# Nanobody recognition of a bacterial Smr domain-containing protein

The target is a bacterial Smr domain-containing protein, and the sequence shown may be one domain of it. The site spans a strand-and-loop region near its N-terminus and a helix that leads through a loop into another strand.

Target: MSFSEGDAVTVIKLKKEGVIQKALRGGGYRVAINQLCITCKEDELKASTAVQSGAHRQKRGVKKLASAQVKEIDLHGQSVEKAKELVLEFINQGVLSGETRLHIIHGHGSGKVKTGVHSLLSTLDVAKRFEISRTNSGVTVVYL

Starting nanobody: EVQLVESGGGLVQAGGSLRLSCVASGITVSDSSLAWYRQPPGNERDWVATIKPESIYYADSVKGRFTVSRDNAKNTLYLQMNSLEPEDTATYYCWDDKNEIWGQGTLVTVSS

Predicted complex (target, then binder):
Amino acid sequence: MSFSEGDAVTVIKLKKEGVIQKALRGGGYRVAINQLCITCKEDELKASTAVQSGAHRQKRGVKKLASAQVKEIDLHGQSVEKAKELVLEFINQGVLSGETRLHIIHGHGSGKVKTGVHSLLSTLDVAKRFEISRTNSGVTVVYL
Amino acid sequence: EVQLVESGGGLVQAGGSLRLSCVASGITVSDSSLAWYRQPPGNERDWVATIKPESIYYADSVKGRFTVSRDNAKNTLYLQMNSLEPEDTATYYCWDDKNEIWGQGTLVTVSS
């Protein structure tokens, strides 16, 4: 199955609706979800009939003038699937608020949440880099 | 199997230029989030630059002097380093964010 620019899709593992922005040379896609663009493989996507609500449809919206800033998120007790959903929203809010550095607390446990979060971060255009905190291996620092 | 192989390092005088290469296999460079890091002698690895399908980011210390690019036909990532300073002396590594794989590194020595 192939997709074209403007197609509505579901990003299957994130359970999020997005819009195809571009087909990439290696066979992947750039997909817009709210303020974010992520790189997805074709098999990570399925066609959707959901109404577009993101970057594909430009909207002259109300500017964000002020908001409480949350520079960290705590993922203790979350499943890998829920952690990814929470992180995606957390990064989106960080972008909207102009944050350049965010902390993701995933703990030391089995490492599954950390690995899932790192996999997600690697697909995000806005994530310049991320690394495990040198002082706390239960925390990933993301630079926007 | 993902592999990254750096080359192009060497000895260069301050003010000079050098181009590093990172040949990738097992991934498609144009679709990947790849980065350059460097490890000065006796120090930790420092982030240099990241390239993503549609964006490129640089550390402040190299912005304006270093340029990342890629050749999709050769599946190769490049780091063009201009106006080199002794502080740029380091082993330079290519990094794949998704697979968390490092290359073996290539040494750059900038003499004063």

All structures and outcomes here are computed, not measured. Numbering is sequential along each chain, without an antibody scheme. Each variant is made from and compared with the template, the best design so far. Edited residues are the binder's, and the residues they contact are the target's.

## The CDR1 and CDR2 face

In S30R+P53A+Y57S, the original Ser30 grazes target Arg25 and Gly26, Pro53 rests on Leu24, and Tyr57 meets Lys128 and the Asp125 backbone. The variant is far inferior by the score. No reliable pose emerges, so the cause is unclear.

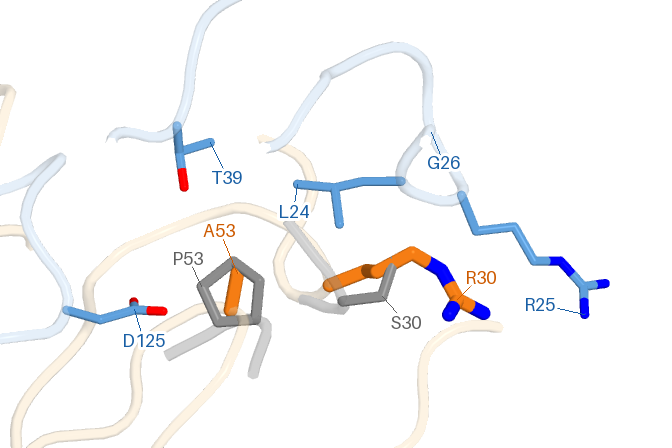
P53A and S30R near target Leu24, Arg25 and Gly26, with old side chains gray, new ones orange and target residues blue. These views use one predicted model apiece and draw its polar contacts as dashes; only those that persist from model to model count as bonds in the text.

S30K+S55M+Y57F+K98P again replaces Ser30 and Tyr57, along with Ser55, which brushes target Asp125, and Lys98, which lies near the like-charged Lys41. Predicted binding is much worse. All four new residues touch the target, but Phe57 lacks the tyrosine's hydrogen bond, and binder Thr28, Asp31 and Pro53 lose packing around target Leu24 and Gly26. Those losses may outweigh the gains.

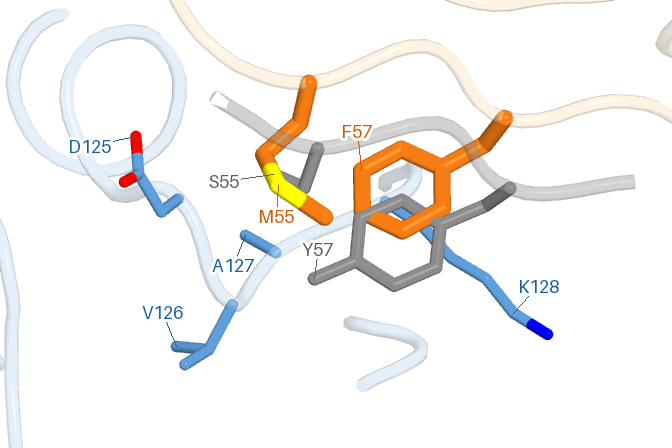
Y57F and S55M beside target Asp125, Val126 and Lys128.

## CDR3 at target Ser122 and Phe130

D97Q replaces an aspartate lying against target Ser122 and Phe130. This edit is far inferior by the score, and leaves no dependable pose to explain why.

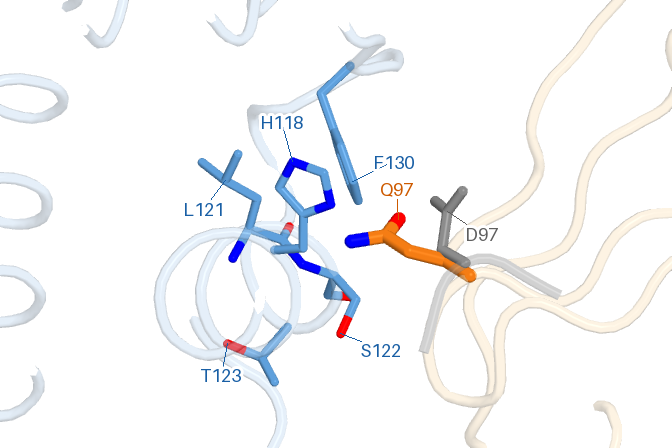
D97Q laid onto the template's pose, near target Ser122 and Phe130.

D97M puts methionine against the same pair. The variant is predicted to bind better and becomes the template. Met97 keeps both contacts, and binder Ser33 gains a hydrogen bond to the target's Ser122 backbone. A flexible, nonpolar chain probably suits the phenylalanine ring better than a carboxylate, which is costly to strip of water.

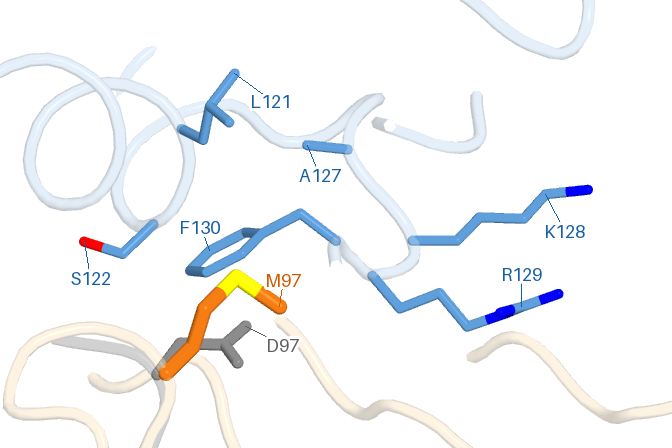
D97M against target Ser122 and Phe130.

## The surface around target Leu24

D31H+E54N+S55G alters Asp31, which bonds to the target's Gly26 backbone, Ser55 beside Asp125, and Glu54, which lies across Lys22, Leu24 and Arg30 and forms a salt bridge with Lys22. By the score, it is far inferior. His31 keeps the backbone bond, but Asn54 leaves its patch for target Asp125, Gly55 makes no lasting contact, and binder Pro53 loses Leu24. Uncovering this surface is a plausible cause.

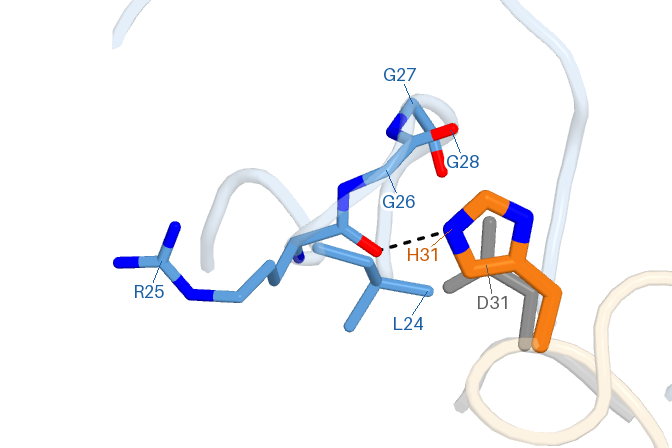
D31H beside target Leu24, Gly26 and Gly27.

S33A+E54W+Y57F+K98H changes Glu54 on that patch, Ser33 and Tyr57, bonded respectively to the target's Ser122 and Asp125 backbones, and Lys98, now skimming Ser119 and Ser122. The variant is superior by the score, and all four edits are carried forward. Trp54 covers target Lys22, Leu24 and Arg30, Ala33 rests on Ser122, Phe57 lies on Val126 and Lys128, and His98 hydrogen-bonds to Ser119 and Ser122. Binder Ser55 picks up the Asp125 backbone bond. Broader nonpolar packing may help, although no edit is isolated.

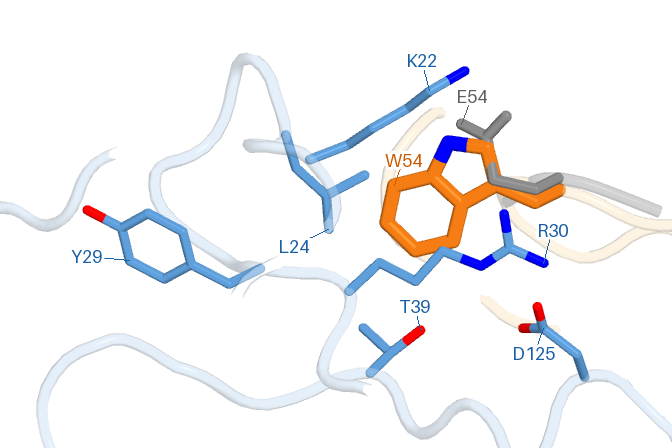
E54W over target Lys22, Leu24 and Arg30.

T28D+S30E+D31S replaces Thr28 and Ser30, both now without steady contacts, and Asp31, which touches target Leu24 and the Gly26 backbone. Predicted binding is better, making this the template. Glu30 takes over, packing on Leu24 and bonding to the Arg25 and Gly26 backbones, while Ser31 only grazes the target and Asp28 has no stable partner. Binder Trp54 also reaches Thr39. The loop may be better anchored from position 30.

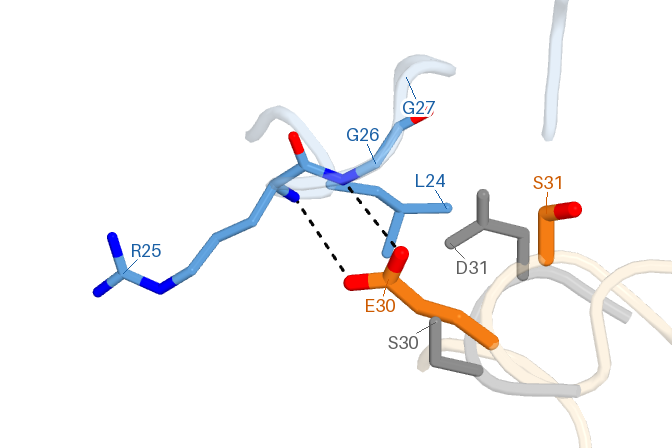
D31S and S30E beside target Leu24, Arg25 and Gly26.

S31D restores aspartate where serine lightly touches target Leu24, Gly27 and Thr39. The reversion is predicted to bind worse. Asp31 packs on Leu24, but binder Glu30 loses that contact and both backbone bonds. The neighbouring carboxylates probably repel each other or compete for the same loop.

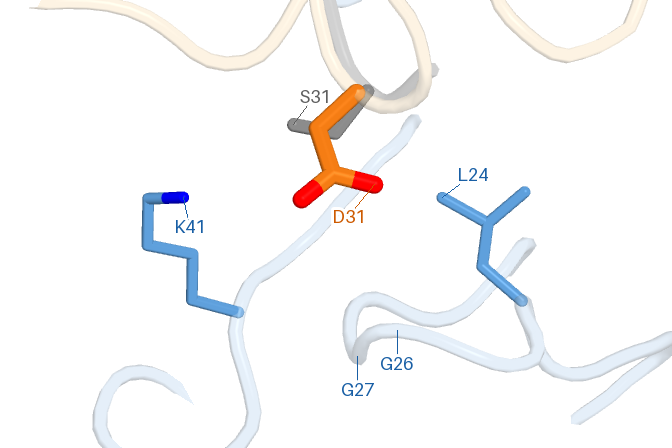
S31D near target Leu24, Gly26 and Gly27.

## CDR2 and its neighbours

S31T+K52G+S55K+F57Y changes the lightly engaged Ser31, Ser55 at the target's Asp125 backbone, Phe57 on Val126 and Lys128, and Lys52, which bonds to the backbones of Leu121, Leu124 and Ala127. The score places it far below the template, and no credible pose is found. Losing Lys52 is one possible cause, since its amine suits the exposed carbonyls at a helix end.

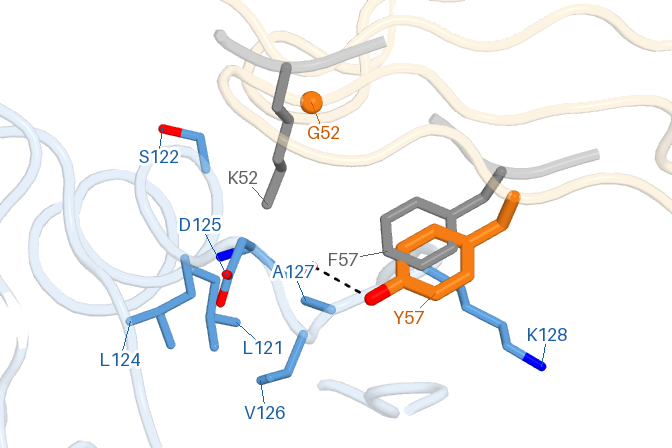
F57Y and K52G near target Leu121, Leu124, Ala127 and Lys128.

W54Y exchanges the ring that spans target Lys22, Leu24, Tyr29, Arg30 and Thr39. The variant is inferior by the score. Tyr54 loses Tyr29 and Thr39, and binder Glu30 trades Leu24 for a salt bridge with Arg25. The smaller ring apparently covers too little of the patch.

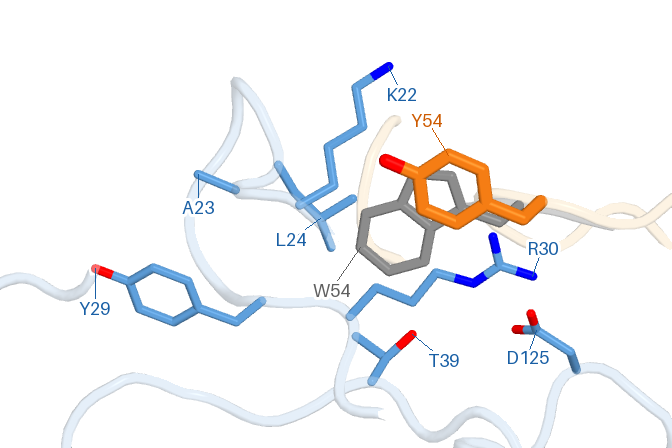
W54Y over target Lys22, Leu24, Tyr29, Arg30 and Thr39.

S55P replaces the serine bonded to the target's Asp125 backbone. It is predicted to bind far worse. Pro55 touches Asp125 without the bond, and binder Glu30, Ala33 and Trp54 each lose packing. Proline cannot donate a hydrogen bond, and its rigidity may displace nearby residues.

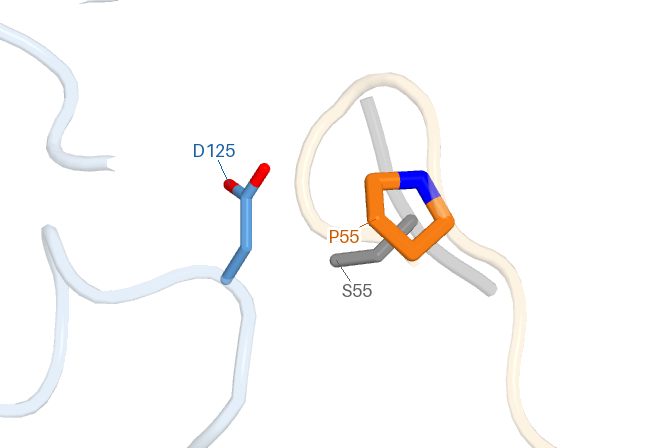
S55P beside target Asp125.

A33L+P53V+W54Y+F57Y alters the residues that rest on target Ser122, Leu24, the Lys22 patch and Val126 with Lys128, respectively. This combination is far inferior by the score and yields no trustworthy pose. W54Y is unfavorable alone, but the others' contributions are unknown.

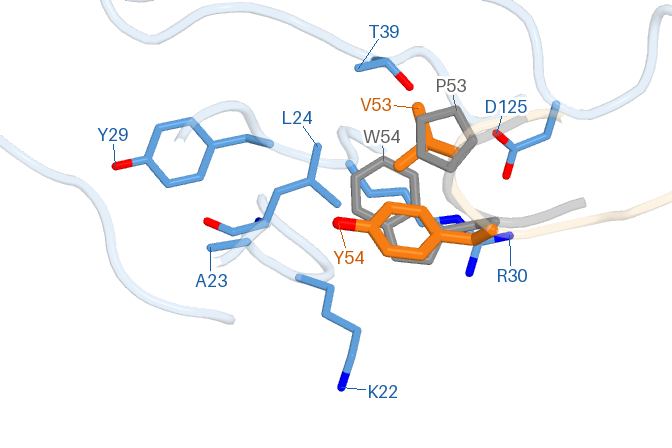
W54Y and P53V laid onto the template's pose, near target Lys22, Leu24 and Arg30.

## Contacts across the helix and strands

M97T shortens the side chain on target Ser122 and Phe130. Predicted binding becomes much worse. Thr97 still touches both, but binder Thr50 and Lys52 lose packing and Glu30 loses its bond to target Arg25. With glutamine also faring poorly, the position seems to prefer length and nonpolar character together.

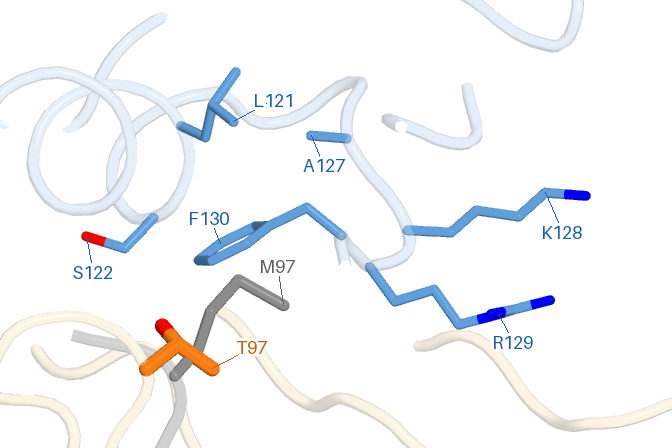
M97T against target Ser122 and Phe130.

E30V+T50Y+W54Q replaces Glu30 at the target's Arg25 and Gly26 backbones, Thr50, which packs on Lys128 and bonds to its backbone, and Trp54 on its broad patch. The variant is predicted to bind far worse. Its pose is too uncertain to separate the edits' effects.

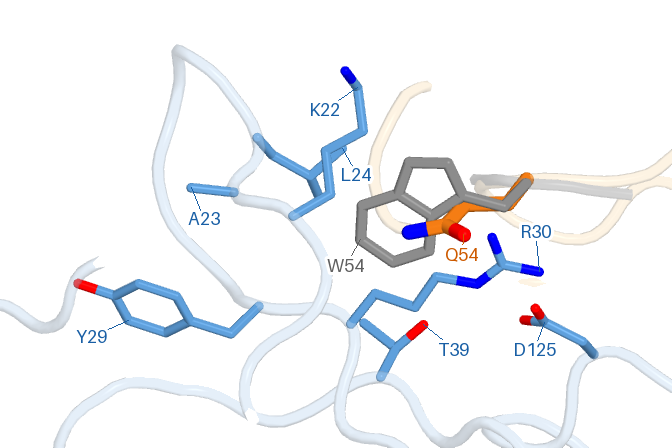
W54Q laid onto the template's pose, near target Lys22, Leu24 and Arg30.

W54N+H98Q+E100P changes Trp54 on the same patch, His98, bonded to target Ser119, and Glu100, which bonds to His118 and touches Phe130. It proves far inferior by the score. Gln98 bonds to Ser119 and Ser122, but Asn54 keeps only Lys22 and Arg30, Pro100 has no steady contact, and binder Trp95 loses Phe130. Weakening both regions probably contributes.

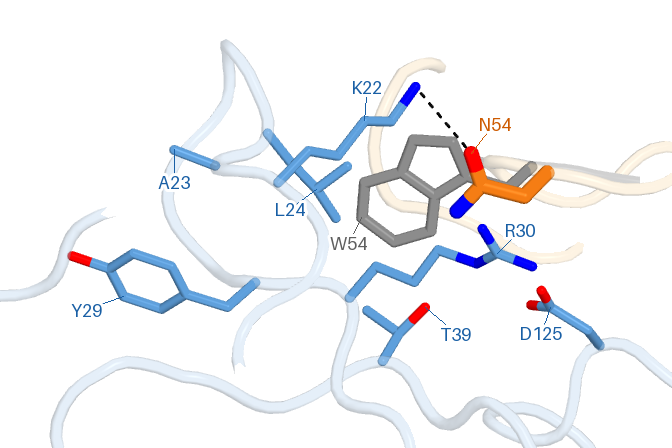
W54N near target Lys22, Leu24 and Arg30.

A33S+W54N+E100G alters Ala33 on target Ser122, Trp54 on the Leu24 patch and Glu100 at His118 and Phe130. Predicted binding is far worse. Ser33 regains its backbone bond, but Asn54 again covers less and Gly100 loses hold of the target. The restored bond apparently cannot offset these losses.

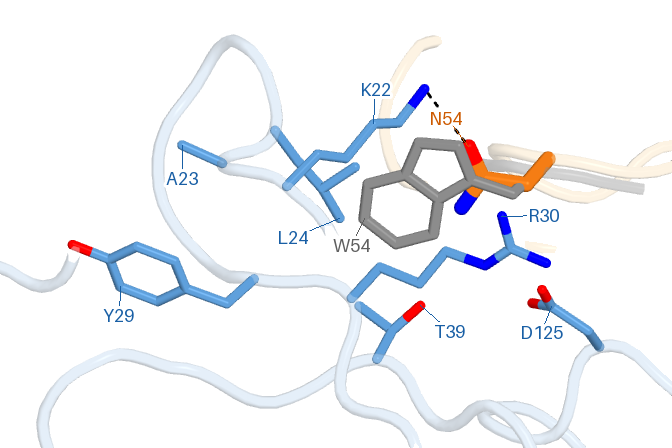
W54N, from the variant with A33S and E100G, near target Lys22 and Arg30.

## What the predictions favor

The best design carries T28D+S30E+D31S+S33A+E54W+Y57F+D97M+K98H. It is far superior to the start by the score, with a confidently predicted interface.

Final nanobody: EVQLVESGGGLVQAGGSLRLSCVASGIDVESSALAWYRQPPGNERDWVATIKPWSIFYADSVKGRFTVSRDNAKNTLYLQMNSLEPEDTATYYCWDMHNEIWGQGTLVTVSS

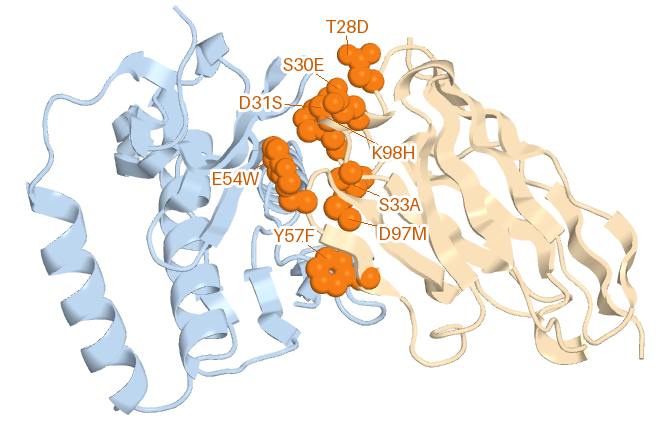
The whole final complex, with the target pale blue, the binder pale orange and side chains that differ from the start as orange spheres.

Single edits give the clearest preferences. The predictions favor a large aromatic at binder position 54 over the target's Leu24 patch, a long nonpolar chain at 97 against Phe130, a small hydrogen-bond donor at 55, and serine at 31 when Glu30 engages the target's Arg25 and Gly26 backbones.

Other positions are supported only by contacts and combined edits. Binder Lys52 and Thr50 bond to the backbone beyond the target's helix, Pro53 and Phe57 supply nonpolar packing, and small Ala33 sits against Ser122. Polar His98 and Glu100 engage target Ser119 and His118. The unedited Trp95, Trp47 and Glu44 meet target Phe130, Lys128 and Arg134, respectively.

The predictions disfavor a smaller side chain in place of Trp54, glutamine or threonine at 97, proline at 55, and adjacent acids at 30 and 31.